Researcher: The target is a nuclear transport factor 2 family protein from Burkholderiales.

Target sequence: MDALHALIDRYCQGWSDPDADTRARLLREVLTPDATYADPHTPAALPVDALIGHIAAVMARFPGAQVRRTSRVDVHHDAARFHWQVALAGGGTLPESVDFIDLEPGHGRIRRIVGFFGPIDPRGAVSLL

Starting minibinder: MPELTEREIYEILQERDAKAAEEVKKTDPGSPEGREKYRQLLIATDRLMRFFFDGDPDVLNEQ

Here is the predicted structure of the unmutated complex.
Amino acid sequence: MDALHALIDRYCQGWSDPDADTRARLLREVLTPDATYADPHTPAALPVDALIGHIAAVMARFPGAQVRRTSRVDVHHDAARFHWQVALAGGGTLPESVDFIDLEPGHGRIRRIVGFFGPIDPRGAVSLL
Amino acid sequence: MPELTEREIYEILQERDAKAAEEVKKTDPGSPEGREKYRQLLIATDRLMRFFFDGDPDVLNEQ
């Protein structure tokens, strides 16, 4: 199994596992101690313990929700990106979204996560020619 | 009025996002209408994601 894909899937299980202690353990294993998380609605740099608390609050409102990687992980140097999607236990999904991440050297753990929600507007592009 | 459950709010917001997506499909992507419909889709998506991640129920009233 590709180690980077396994790392990202463990990160996703750090959102999704039904047991809060298991989620916290997974996140502490896959994130560096100084890792930060941001999406459009969080402060710019949540530390690991704040992310764990944020995830717990989300999952308390939506028990059984699953965050799943929905693309291959695209990587160069220590930067990577991948698509993910939420599926709710009662059925339905949220729009597919993207995370960009910084990895520590050796790619054993994640140092930074920046997420963007929903699709990029392909029709807003300015002509390159 | 009865308070809506989290699931009921999700279903309303998801339906709005789906309708906005259908409106995009009906338009010429290069037209002013097509660009406006896509902008409305991004707004609907943002409301759905804010509700899920932040729990802000006021997103229903942001028309």

All structures and binding outcomes here are computed predictions, not measurements.

What does P29E/F53E do to the binder in the first trial?

Modeller: It is predicted to impair binding severely. Pro29 lay against target Arg123, and Phe53 against target Trp15, Trp84 and Phe117. Neither glutamate holds a contact, and the pose shifts. A charge probably suits that aromatic cluster poorly, though the mutations aren't separated.

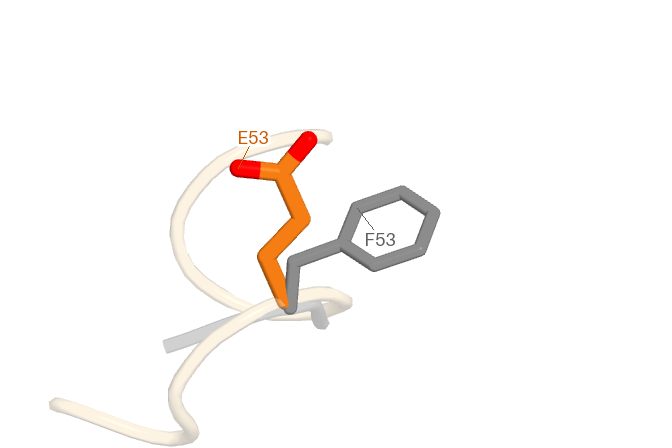
F53E, with the old binder laid onto the new pose and no target residue near enough to draw; close-ups show old side chains gray, new ones orange and target residues blue. In every panel, a dashed line is a polar contact in that particular model; only those that persist from model to model count as bonds in the text.

Researcher: What about E6H/L48Y?

Modeller: The pair is computed to be highly unfavorable. Glu6 formed a salt bridge with target Arg61, and Leu48 sat against target Leu94 and Pro95. The variant has no reliable pose, so its contacts can't explain the result.

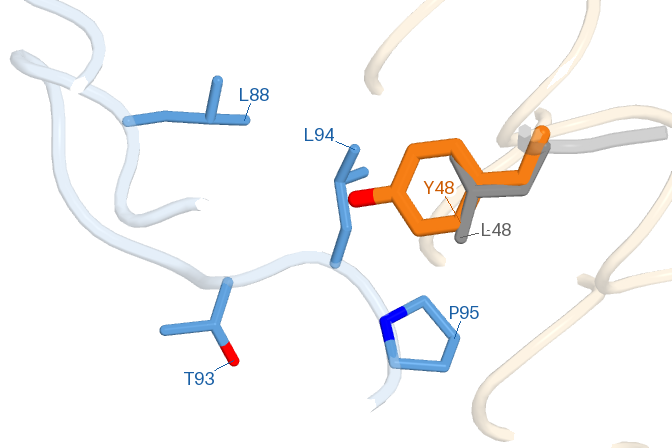
L48Y with target Leu88, Thr93, Leu94 and Pro95.

Researcher: And R50E/F52M, in the second helix?

Modeller: That is expected to reduce affinity. Position 50 still meets target His41. Phe52 filled a hydrophobic patch of target Val58, Phe62, Ala65, Val86, Leu88 and Leu94, whereas methionine misses Ala65 and Leu88. Poorer filling or the charge reversal could be responsible.

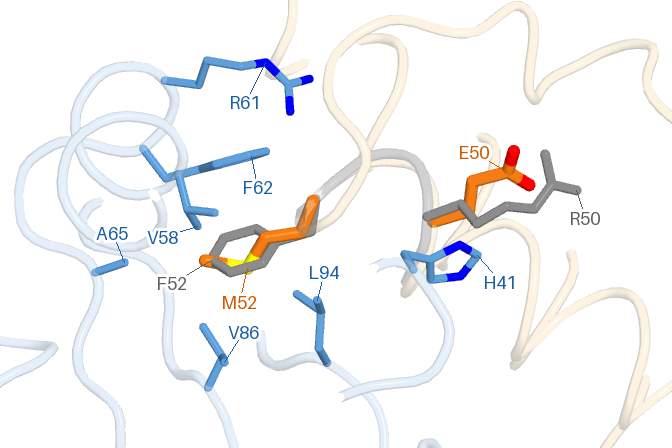
R50E/F52M with target residues including His41, Phe62 and Leu94.

Researcher: How does the loop mutation P29A fare alone?

Modeller: Predicted binding is essentially unchanged. Alanine touches target Arg123 as proline did, so the ring seems dispensable. The starting design remains the baseline.

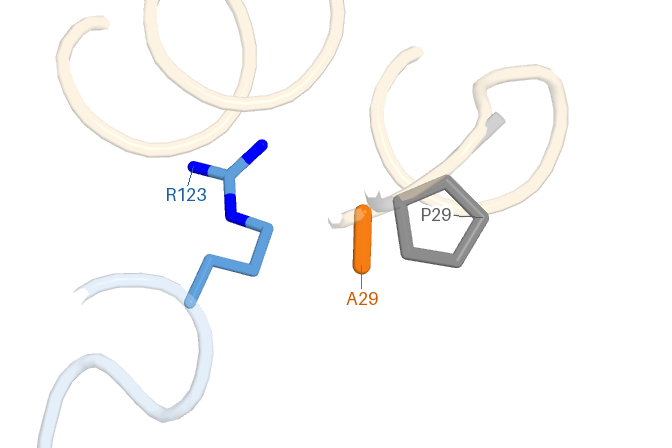
P29A with target Arg123.

Researcher: What comes of D17M/F52Y?

Modeller: It is computed to be neutral and isn't kept. Met17 rests on target Pro95, which Asp17 only grazed. Tyr52 preserves all of phenylalanine's contacts, suggesting that the patch accepts another aromatic ring.

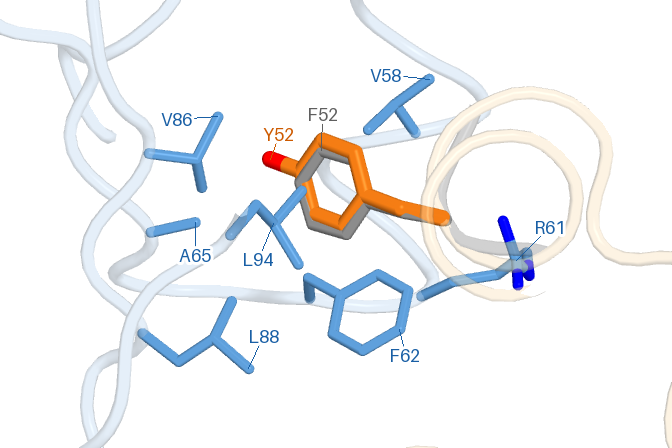
F52Y with target residues including Val58, Phe62 and Leu88.

Researcher: And D17T/V24I/F52L?

Modeller: Together they are expected to reduce affinity sharply. Positions 17 and 24 lose marginal contacts with target Pro95 and Arg123. Leu52 no longer reaches target Val58, Ala65 or Leu88, so I suspect it is too small for the patch.

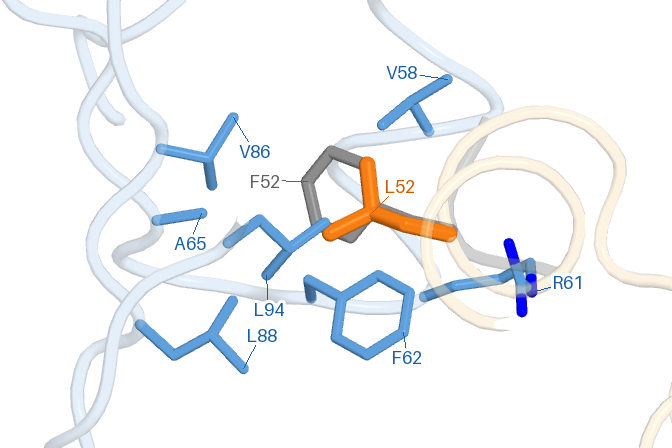
F52L with target residues including Val58, Ala65 and Leu88.

Researcher: What happens next door, with F51E?

Modeller: Binding is predicted to be badly impaired. Phe51 leaned on target Phe62, and its backbone hydrogen-bonded to target Arg61. Glutamate yields no trustworthy pose, so I can only infer that the aromatic packing matters.

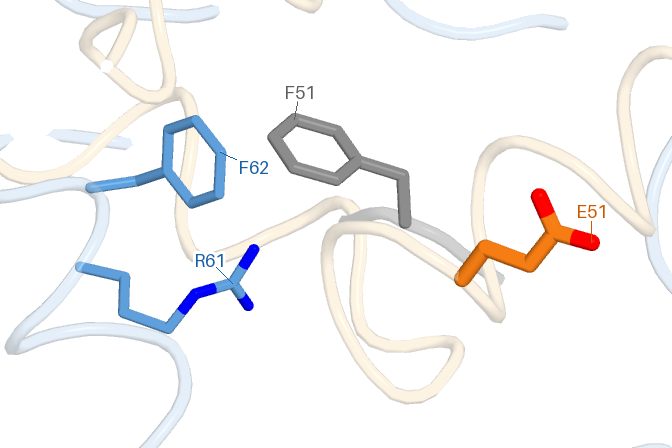
F51E laid onto the earlier pose, with target Arg61 and Phe62.

Researcher: How about R35A/Y38F?

Modeller: This pair is predicted to improve binding and becomes the baseline. Ala35 settles against target Arg123, which Arg35 hardly reached. Phe38 gives up tyrosine's hydrogen bond to the target's Ile120 backbone, but adds Pro119 to its contacts with Ile120, Asp121 and Pro122. Less charge repulsion or better nonpolar packing on this loop may help.

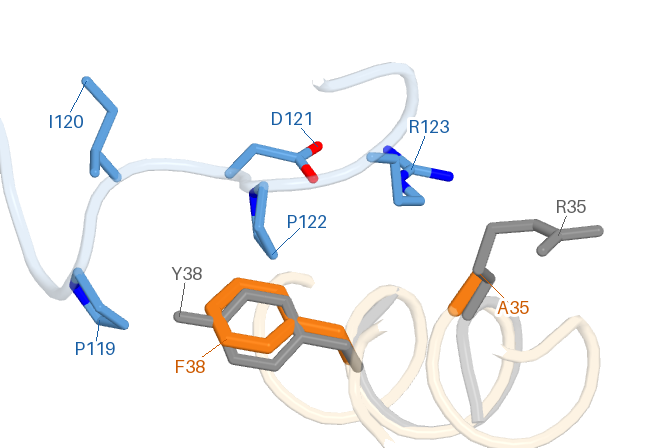
R35A/Y38F with target Pro119 through Arg123.

Researcher: On that baseline, what does E6F/T45N/D54G do?

Modeller: It is expected to enhance affinity, and all three carry forward. Phe6 forfeits the salt bridge but still lies against target Arg61 and Phe62, both plausible partners for a ring. Asn45 keeps threonine's contact with target Pro95, while Gly54, like the aspartate, is peripheral. Elsewhere, binder Leu42 gains target Pro119, and the backbone bond to Arg61 passes from Phe51 and Phe52 to Phe53. No single mutation can take the credit.

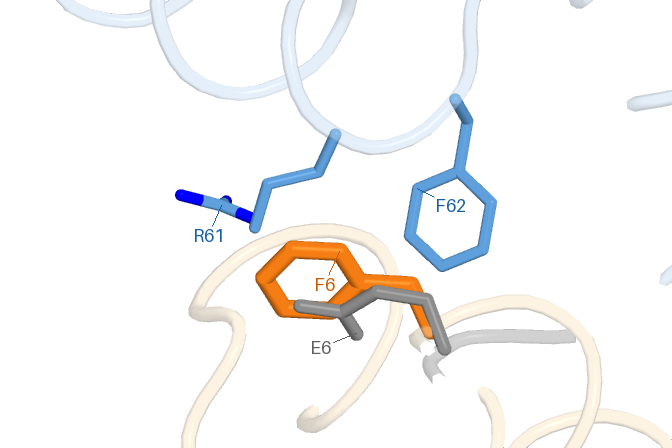
E6F with target Arg61 and Phe62.

Researcher: What about M49I?

Modeller: It is computed to be unfavorable. Met49 touched target Trp84, Leu94, Pro95 and Phe117, but isoleucine loses Trp84 and Leu94. The shorter, branched side chain probably lacks the reach.

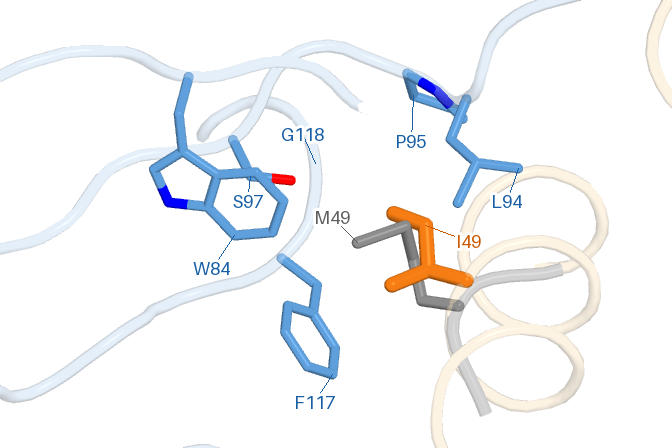
M49I with target residues including Trp84, Leu94, Pro95 and Phe117.

Researcher: And R50K?

Modeller: Lysine is predicted to improve binding and joins the baseline. Both side chains are positive and lie against target His41, so the contacts don't explain the gain.

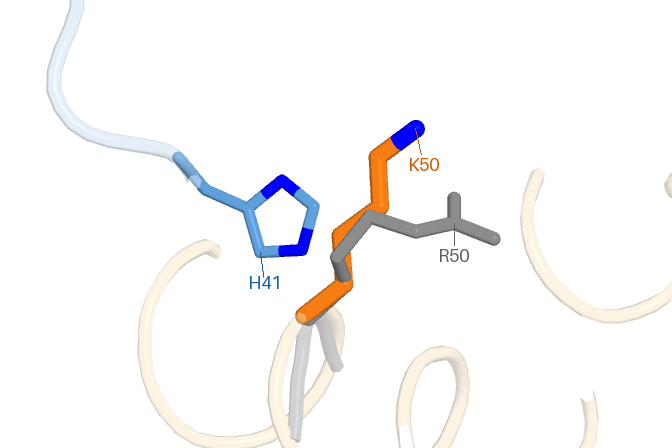
R50K with target His41.

Researcher: What is the effect of A35S/G54K?

Modeller: Expected affinity stays about level, and the baseline stands. Ser35 meets target Arg123 as alanine did. Lys54 reaches target His41, whereas glycine only brushed Arg61, but the added contact brings no evident benefit.

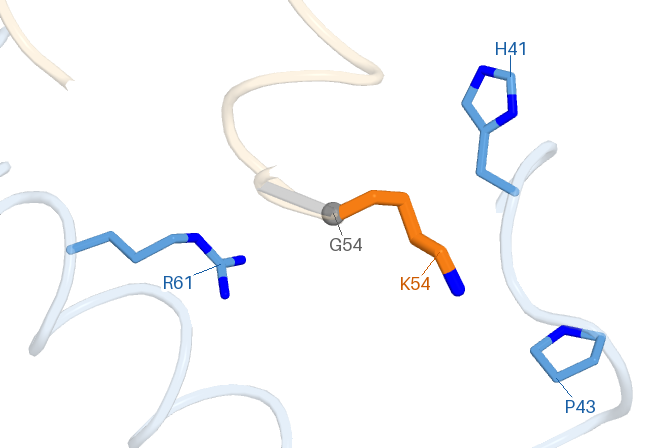
G54K with target His41, Pro43 and Arg61.

Researcher: How does R7Q/Y10F/K50R turn out?

Modeller: It is computed to be strongly unfavorable. Arg7 hydrogen-bonded to the backbone of target Gly90 and Gly91, while glutamine makes no lasting contact. Phe10 keeps target Leu88 and Leu94 and gains Phe62, but loses Gly92 and tyrosine's bond to the Thr93 backbone. Arg50 slips off target His41. Losing the grip on that glycine-rich loop probably contributes.

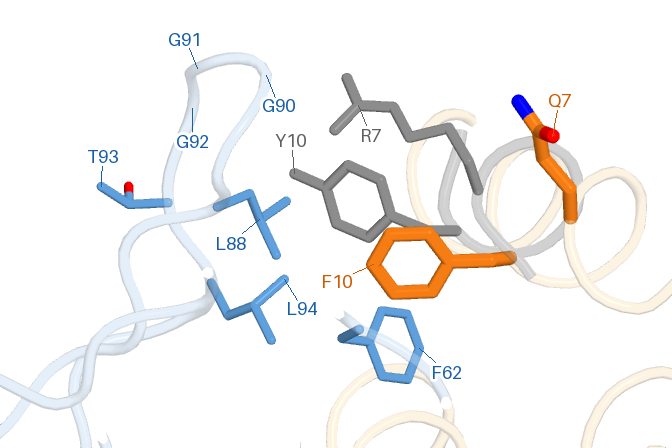
R7Q/Y10F with target residues including Gly90, Gly91 and Thr93.

Researcher: And F6K/K50R/F52Y?

Modeller: A large reduction in affinity is expected. All three positions keep their target partners, so the contacts explain little. Lys6 puts a positive charge beside target Arg61, and Arg50 undoes a favorable mutation. Tyr52 appeared in a neutral pair earlier, making it a less obvious suspect.

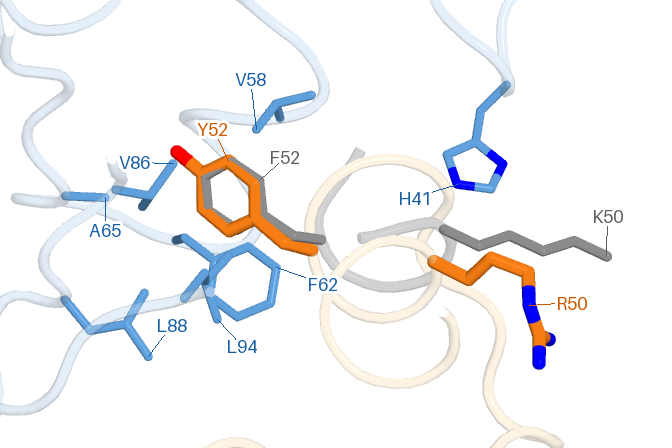
K50R/F52Y with target residues including His41, Phe62 and Leu88.

Researcher: What does F52M do by itself?

Modeller: It is predicted to impair binding greatly. Methionine gains target Met59 but again misses Ala65 and Leu88, and binder Leu48 loses target Leu94. This isolates position 52, where a broad ring seems to fill the patch better than a flexible chain.

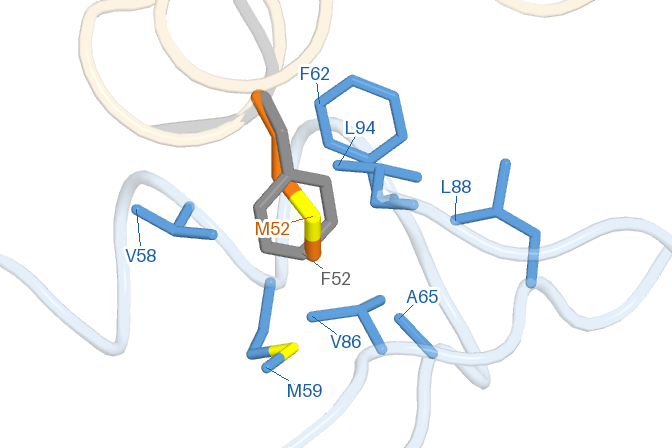
F52M with target residues including Met59, Ala65 and Leu88.

Researcher: And R7H, in the first helix?

Modeller: That is computed to be very unfavorable. Histidine loses arginine's bonds to target Gly90 and Gly91, and binder Tyr10, Ala35 and Asp46 each lose a contact too. Like glutamine, it probably lacks the length and the array of hydrogen-bond donors to hold that backbone.

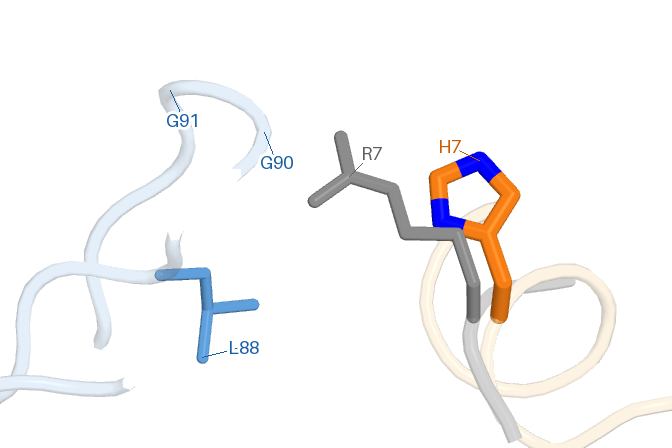
R7H with target Leu88, Gly90 and Gly91.

Researcher: Which design is best overall?

Modeller: The one carrying E6F/R35A/Y38F/T45N/R50K/D54G. It is predicted to bind far better than the start, with a confidently modelled interface.

Final sequence: MPELTFREIYEILQERDAKAAEEVKKTDPGSPEGAEKFRQLLIANDRLMKFFFGGDPDVLNEQ

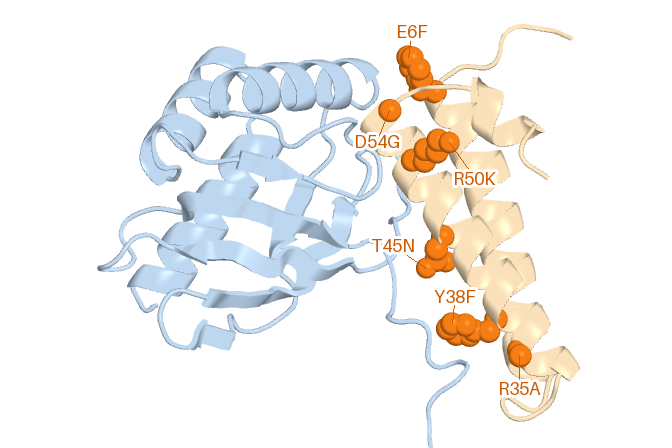
The final complex, with the target pale blue, the binder pale orange and side chains that differ from the start as orange spheres.

Researcher: What does this target want from a binder?

Modeller: The predictions favor a hydrophobic core on the second helix. Phe52 fills the patch around target Val86 and Leu88, Phe51 meets target Phe62, Phe53 sits among the target's tryptophans, and Leu48 and the long Met49 cover target Leu94 and Pro95.

Around that core, they favor Arg7 and Tyr10 bonding to the backbone of the target's glycine-rich loop, with Asp46 and Lys50 at target His41. Phe6 by target Arg61, and a small residue 35 and Phe38 by the target's Pro119–Arg123 loop, also fit, though each arrived alongside other mutations.

They argue against methionine at 52, isoleucine at 49, glutamate at 51 and histidine at 7. On evidence from combined mutations only, also avoid leucine at 52, glutamate at 53, glutamine at 7 and lysine at 6.